Mutating a nanobody against a bacterial helix-turn-helix regulator

The target is a bacterial helix-turn-helix transcriptional regulator. The site is a patch of helices and adjoining loops that mixes nonpolar side chains, charged ones and exposed backbone.

Target sequence: MHHEFDILENFGRRVRELRKEQGYSQETFAAQCGLDRTYVGGIERGERNVSLRNIELIAKTLRITISELMEGIEWGARYD

Starting nanobody: EVQLVESGGGLVQAGGSLRLSCVASGIISSTSTLAWYRQPPGNERDWVATINSDYIGYADSVKGRFTVSRDNAKNTLYLQMNSLEPEDTATYYCWDYRRKIWGQGTLVTVSS

The predicted pose of the binder on its target:
Amino acid sequence: MHHEFDILENFGRRVRELRKEQGYSQETFAAQCGLDRTYVGGIERGERNVSLRNIELIAKTLRITISELMEGIEWGARYD
Amino acid sequence: EVQLVESGGGLVQAGGSLRLSCVASGIISSTSTLAWYRQPPGNERDWVATINSDYIGYADSVKGRFTVSRDNAKNTLYLQMNSLEPEDTATYYCWDYRRKIWGQGTLVTVSS
């Protein structure tokens, strides 16, 4: 039986994955996004309902489209 | 054509305060993402603060000392800088994410 995944948790995991792939620490990533580190930490832990404006900042930092950032984040999708 | 013009920089002693302004020649949307960056002498531009309709945030090095705000009626972004330290010496720039433009910068020098 699979657990239901929350969209905030799925998004946070995706952000953490991409950040680590590009070699960013959480601190340097946050600064590059123009977001504070505690806020980014909360995003990655699935604790924040991130606004579209701030999603755009994240995508810009990662140098990907918002569509690419959201890849695999679907209702019922499982990330392990 | 929209331009951003920073002002309010100058020489100040450590512990002092300054308020920077960034005036847009066109209308700044209340939902736009605006930011302050700074470039210390001989270094790259570093993020200082971000403001949009849903968020205000600061770099760890300035949190508690700096406050970003805006006055939409005046098309102006502000940065109130308190408890200034020599490490805050830099040229300060405003950034408009929507228009992807920088201002020309205003120099802040903090002496001990």

Nothing here is measured in an experiment; structures and binding effects are all computed. Numbering is sequential along each chain and follows no antibody scheme.

At the start, the binder's CDR1 meets target Arg53 and Leu57, and its CDR3 meets Leu57 and Lys60. CDR2 covers the target loop from Gly34 to Asp36, plus Tyr39, Ser51 and Asn54, and binder framework residue Trp47 lies against the same loop. Each trial mutates the reference, the best design so far.

Trial 1 changes binder Lys100 to Glu in CDR3, where the lysine has no lasting target contact. Predicted affinity increases. Glu100 forms a salt bridge with target Lys60, so the charge reversal probably gives an idle position a partner. This becomes the reference.

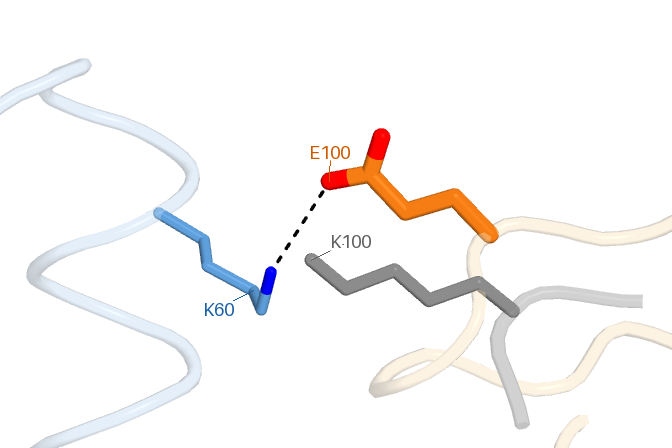
Lys100 to Glu beside target Lys60, with the old side chain gray, the new one orange and the target's residues blue. These views use one predicted model apiece and draw its polar contacts as dashes; only those that persist from model to model count as bonds in the text.

Trial 2 changes binder Thr31 to Ile in CDR1. The threonine makes a backbone hydrogen bond to target Arg53. Predicted affinity is about the same, and the reference stays. Isoleucine keeps the bond and rests against Arg53, to no evident benefit.

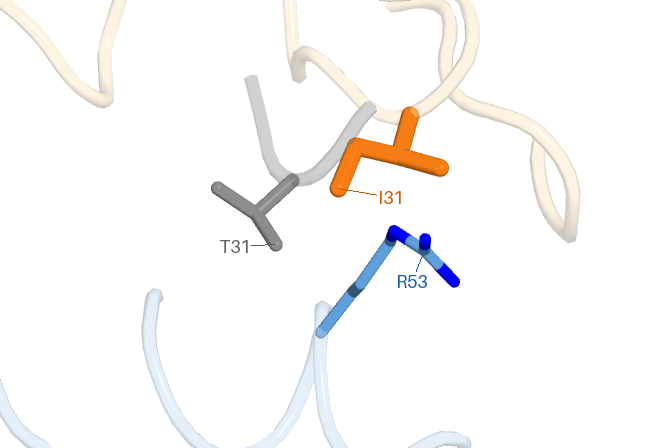
Thr31 to Ile beside target Arg53.

Trial 3 takes binder Thr31 to Asp, starting from the same backbone bond. The prediction is about level, and Thr31 is retained. The bond persists, aspartate adds packing and a salt bridge with target Arg53, and binder Tyr97 gains a backbone hydrogen bond to target Lys60. The cost of stripping water from the charges may offset these gains.

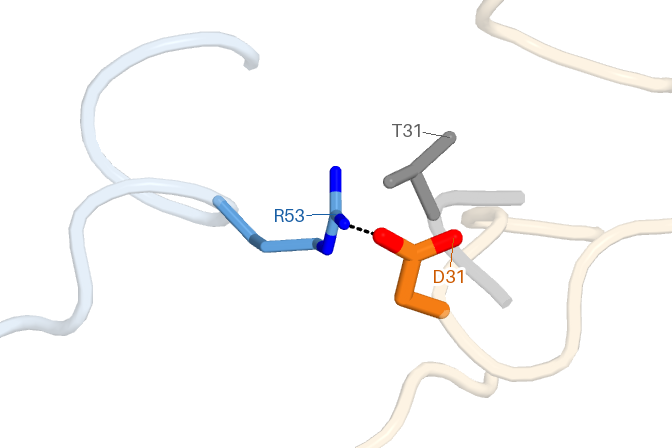
Thr31 to Asp beside target Arg53, with the old binder laid onto the new pose.

Trial 4 changes binder Tyr55 to Arg in CDR2. The tyrosine nestles against target Leu35, Tyr39 and Asn54 and hydrogen bonds to both the backbone and side chain of Asp36. The variant comes out far behind in the prediction and is dropped. Arginine forms a salt bridge with Asp36 and still touches Tyr39, but loses Leu35 and Asn54 and sits near target Arg48. Lost packing and like-charge repulsion probably outweigh the bridge.

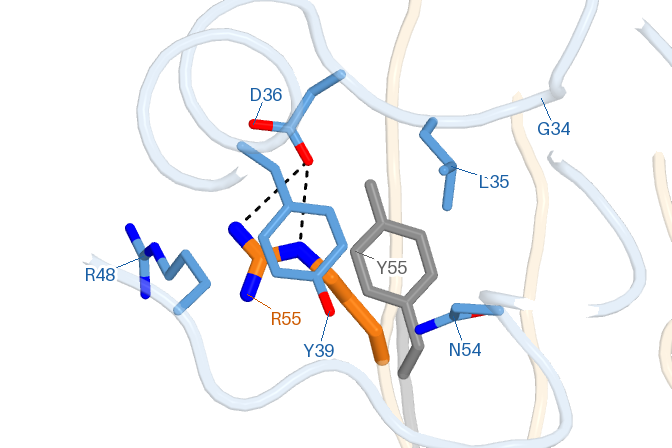
Tyr55 to Arg among target Leu35, Asp36, Tyr39, Arg48 and Asn54.

Trial 5 changes binder Tyr97 to Trp in CDR3, where the tyrosine leans on target Leu57. The mutation comes out ahead in the prediction and joins the reference. Tryptophan reaches target Cys33 and Lys60 as well as Leu57, suggesting that its larger ring covers this helical surface better.

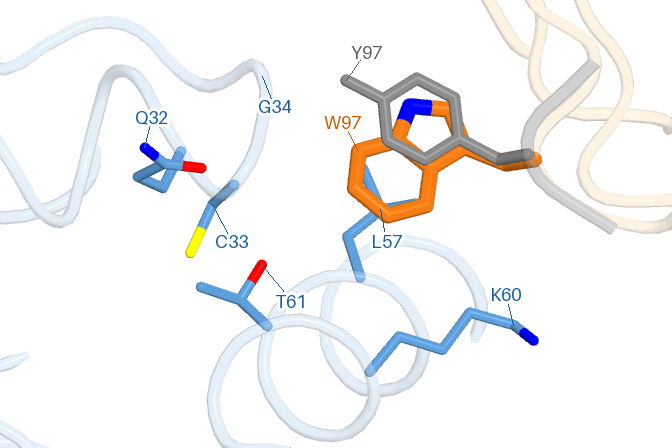
Tyr97 to Trp near target Cys33, Leu57 and Lys60.

Trial 6 repeats binder Thr31 to Ile on the updated reference, where threonine lies against target Arg53 and bonds to it through backbone and side chain. Predicted affinity hardly moves, and the reference stands. Isoleucine keeps only the backbone bond, while binder Asp54 gains a salt bridge with Arg53 that may compensate.

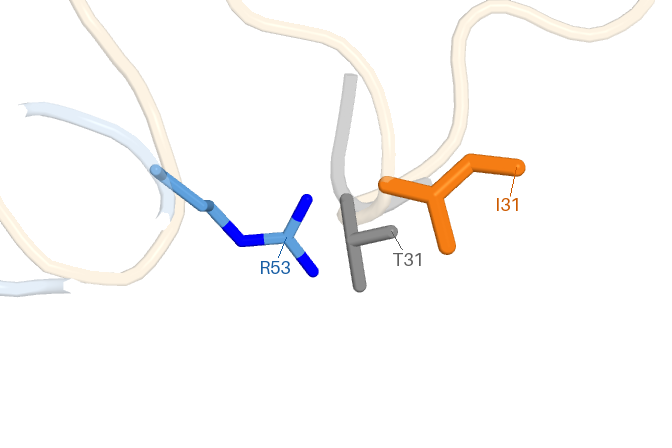
Thr31 to Ile next to target Arg53.

Trial 7 changes binder Tyr55 to Ala, at the position contacting target Leu35, Asp36, Tyr39 and Asn54. Predicted affinity decreases sharply, so Tyr55 stays. No reliable bound arrangement emerges; a methyl group presumably cannot replace the ring's packing or the hydrogen bonding.

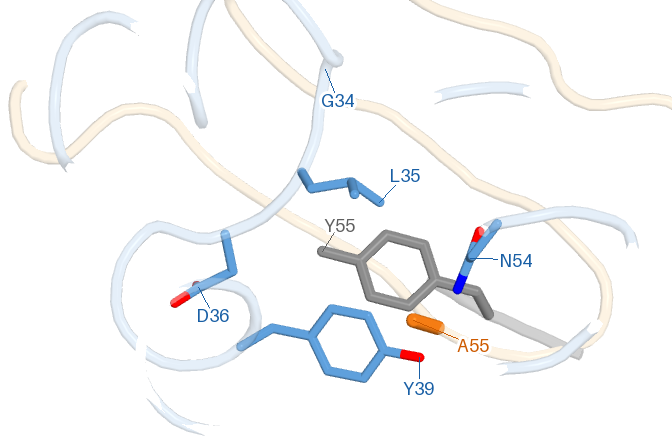
Tyr55 to Ala among target Leu35, Asp36, Tyr39 and Asn54.

Trial 8 changes binder Gly57 to Ile in CDR2. The glycine only grazes target Asp36. This variant falls far behind in the prediction and is set aside. Its placement on the target is uncertain, but a branched side chain may have no room so close to the target loop.

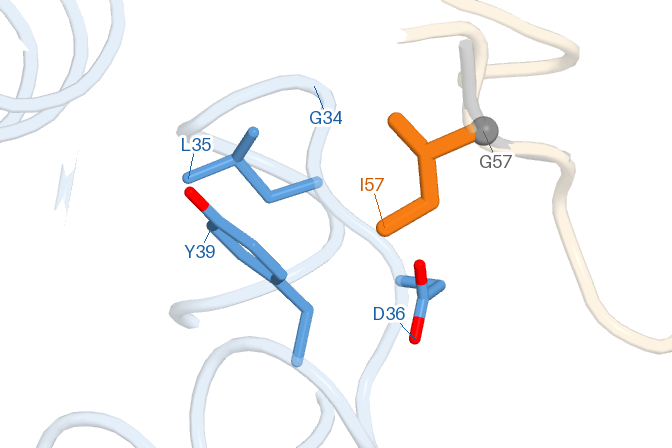
Gly57 to Ile near target Gly34, Leu35, Asp36 and Tyr39, with the variant laid onto the earlier design's pose.

Trial 9 changes binder Arg98 to Gly in CDR3, where the arginine makes no consistent target contact. Predicted affinity increases, and the mutation is carried forward. Binder Gly98 and Trp97 now make backbone hydrogen bonds to target Lys60, and binder Glu100 presses against it. Glycine's flexibility may let the loop settle around the lysine, and removing a nearby positive charge may also help.

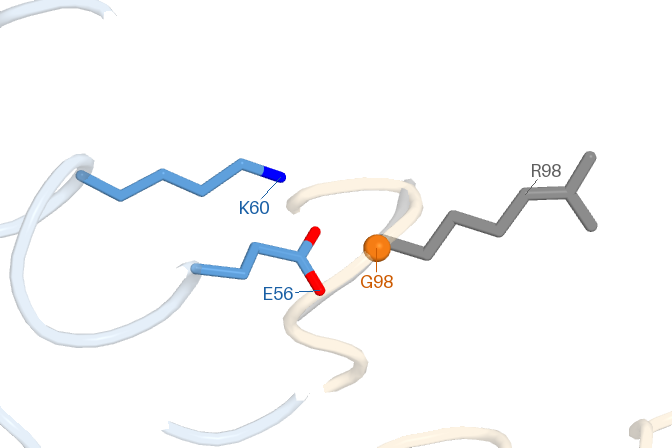
Arg98 to Gly near target Glu56 and Lys60.

Trial 10 returns binder Trp97 to Tyr. The tryptophan touches target Cys33, Leu57 and Lys60, with a backbone bond to Lys60. Predicted affinity decreases, and Trp97 stays. Tyrosine keeps that bond but packs only against Leu57. Binder Gly98 loses its bond to Lys60, Glu100 its packing there, and Trp47 its bond to target Gly34, so the larger ring appears to support other contacts too.

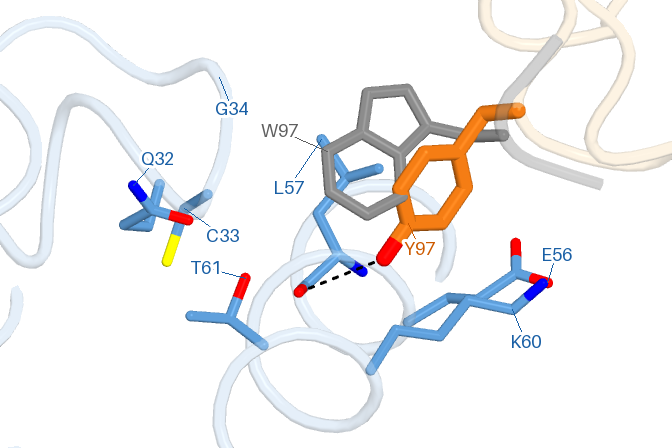
Trp97 to Tyr near target Cys33, Leu57 and Lys60.

Trial 11 changes binder Gly98 to Pro, where the glycine backbone bonds to target Lys60. The design comes out far behind in the prediction and is not kept. Proline makes no lasting contact. Although binder Trp95 now meets target Leu57 and Lys60, binder Trp97 loses target Cys33, and binder Trp47 loses target Ala31 and its bond to Gly34. Proline's constrained backbone probably reshapes the loop.

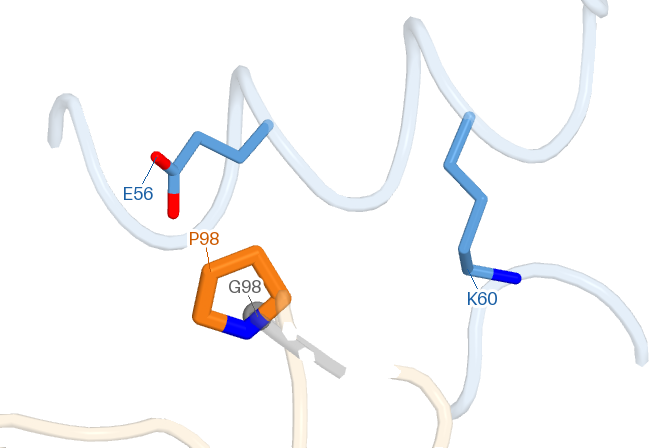
Gly98 to Pro near target Glu56 and Lys60.

Trial 12 changes binder Thr31 to Ser, with threonine bonded to target Arg53 by backbone and side chain. Predicted affinity is essentially unchanged, and the reference stays. Serine retains the backbone bond, binder Ser53 and Asp54 pick up polar contacts with target Arg53, and binder Trp47 loses its bond to target Gly34. The backbone bond survives in every variant at position 31, which may explain its tolerance.

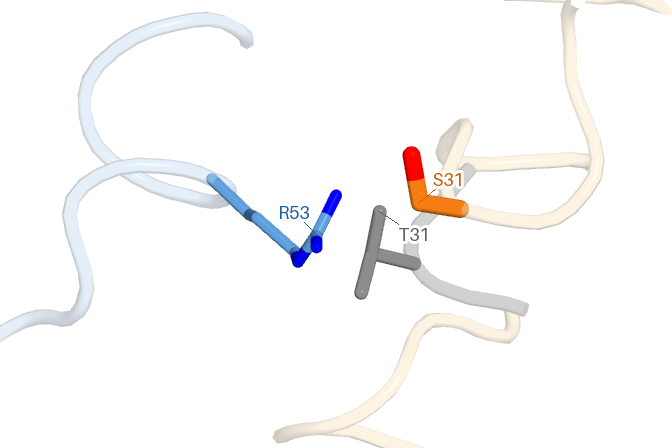
Thr31 to Ser beside target Arg53.

Trial 13 changes binder Tyr55 to His, exchanging the ring that sits among target Leu35, Asp36, Tyr39 and Asn54. There is a large decrease in predicted affinity, and tyrosine remains. Histidine keeps Tyr39 and a side-chain bond to Asp36 but loses Leu35, Asn54 and the bond to the Asp36 backbone. The smaller ring seems unable to span the site, and a new salt bridge from binder Lys63 to Asp36 does not make up for it.

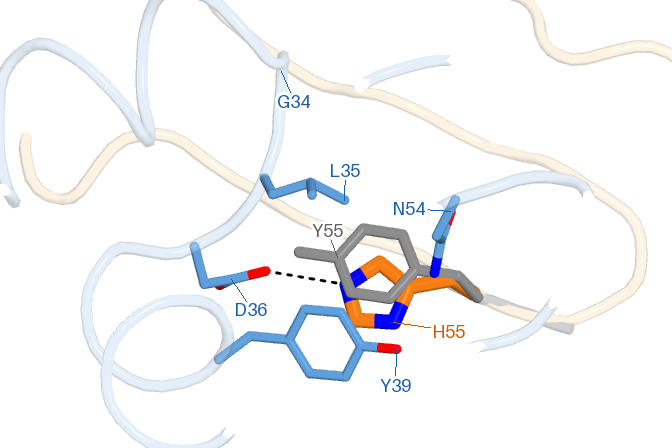
Tyr55 to His among target Leu35, Asp36, Tyr39 and Asn54.

Trial 14 changes binder Thr50 to Ile in CDR2. The threonine hydrogen bonds to the backbone of target Gly34. The prediction puts the variant far behind, and it is discarded. There is no dependable model of its contacts, but isoleucine lacks the hydroxyl and may crowd the loop.

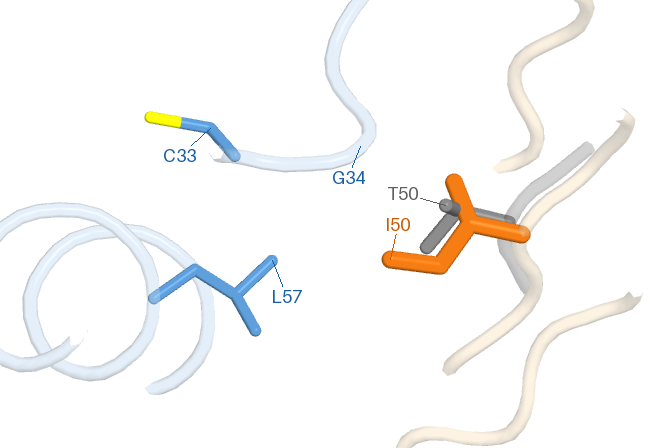
Thr50 to Ile near target Cys33, Gly34 and Leu57.

Trial 15 changes binder Tyr55 to Thr, again at the contact with target Leu35, Asp36, Tyr39 and Asn54. Predicted affinity decreases, and the reference holds. Threonine touches Tyr39 and hydrogen bonds to Asn54 but gives up Leu35 and Asp36, and binder Trp47 loses some hold on the target loop. New bonds from binder Asp54 to target Ser51 and binder Tyr58 to target Asp36 may explain why this costs less than arginine, alanine or histidine.

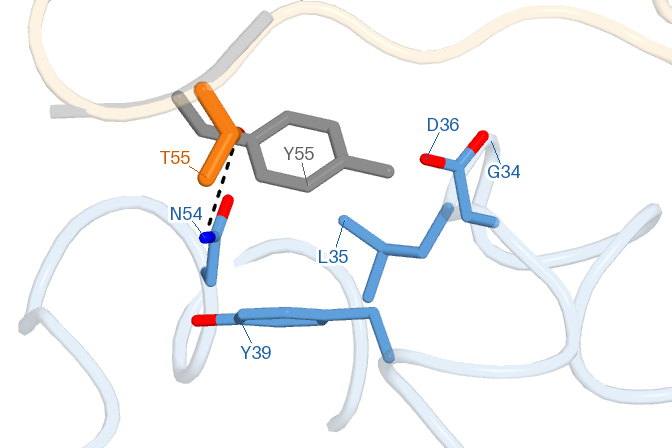
Tyr55 to Thr among target Leu35, Asp36, Tyr39 and Asn54.

Trial 16 changes binder Thr33 to Ala in CDR1, where threonine rests on target Leu57. Predicted affinity decreases greatly, so Thr33 is kept. Alanine still touches Leu57, and the local contacts do not explain the loss. Binder Asn52, Asp54 and Gly98 lose contacts with target Arg53, Ser51 and Lys60 respectively, hinting at a wider shift.

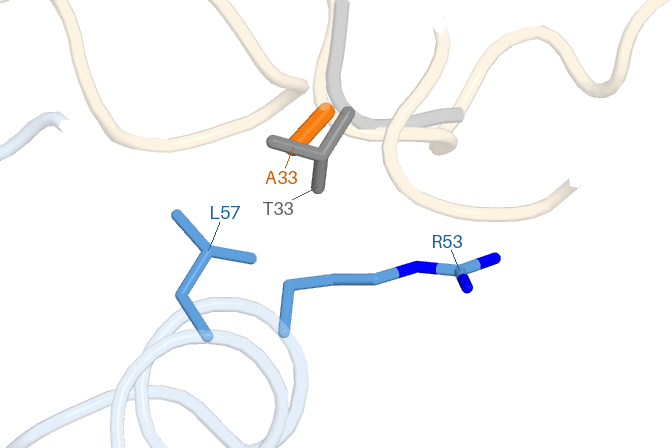
Thr33 to Ala near target Arg53 and Leu57.

Trial 17 changes binder Thr33 to Phe at the same Leu57 contact. It comes out far behind in the prediction and is dropped. The ring lies against target Arg53 and Glu56 instead, and binder Trp97 and Gly98 lose their backbone bonds to target Lys60. The added bulk probably displaces the binder.

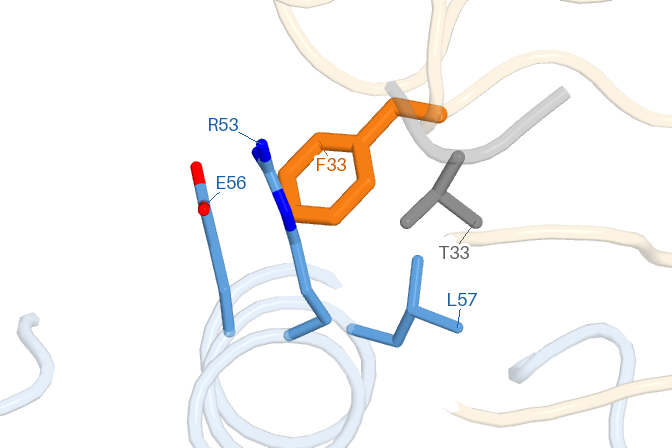
Thr33 to Phe near target Arg53, Glu56 and Leu57.

Trial 18 changes binder Thr33 to Trp, again opposite target Leu57. Predicted affinity decreases steeply, leaving the reference in place. The variant cannot be placed reliably. Taken with alanine and phenylalanine, this suggests a space suited to something near threonine's size.

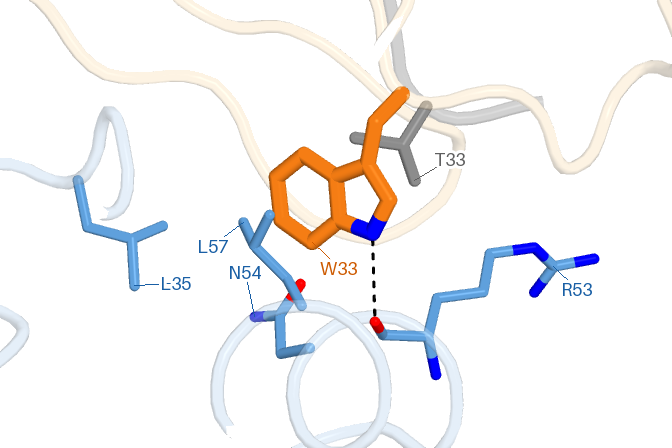
Thr33 to Trp near target Leu35, Arg53, Asn54 and Leu57.

The best design overall is the reference from trial 9, carrying Tyr97 to Trp, Arg98 to Gly and Lys100 to Glu. It comes out far ahead of the start in the prediction, with a confidently modelled interface.

Final nanobody: EVQLVESGGGLVQAGGSLRLSCVASGIISSTSTLAWYRQPPGNERDWVATINSDYIGYADSVKGRFTVSRDNAKNTLYLQMNSLEPEDTATYYCWDWGREIWGQGTLVTVSS

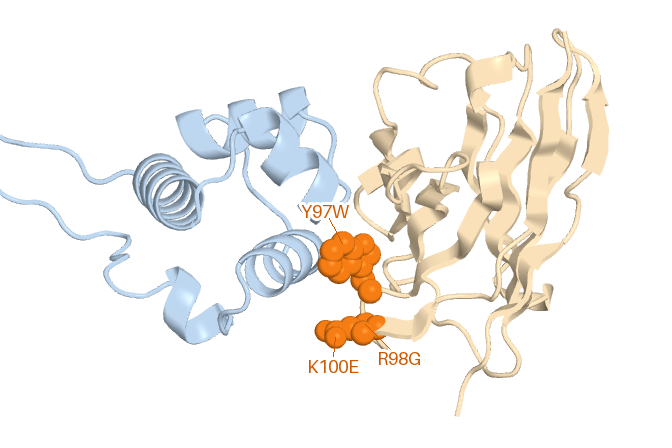
The whole final complex, with the target pale blue, the binder pale orange and the side chains that differ from the start as orange spheres.

The predictions favor a CDR3 that closes around target Lys60: tryptophan at binder position 97 to cover target Cys33, Leu57 and Lys60, glycine at 98 to allow backbone hydrogen bonds, and glutamate at 100 to pair with the charge. At the target loop from Gly34 to Asp36, they favor binder Tyr55 for combined packing and hydrogen bonding, Thr50 for its hydroxyl and Gly57 for its apparent close fit. Binder Thr33 is preferred against target Leu57. Binder Trp47, Asn52 and Asp54 also line the interface but are untested, while position 31 accepts isoleucine, aspartate or serine without clear gain.

The predictions disfavor bulk at binder positions 33 and 57, alanine at 33, isoleucine at 50, proline at 98 and every tested replacement of Tyr55, even one that adds a salt bridge.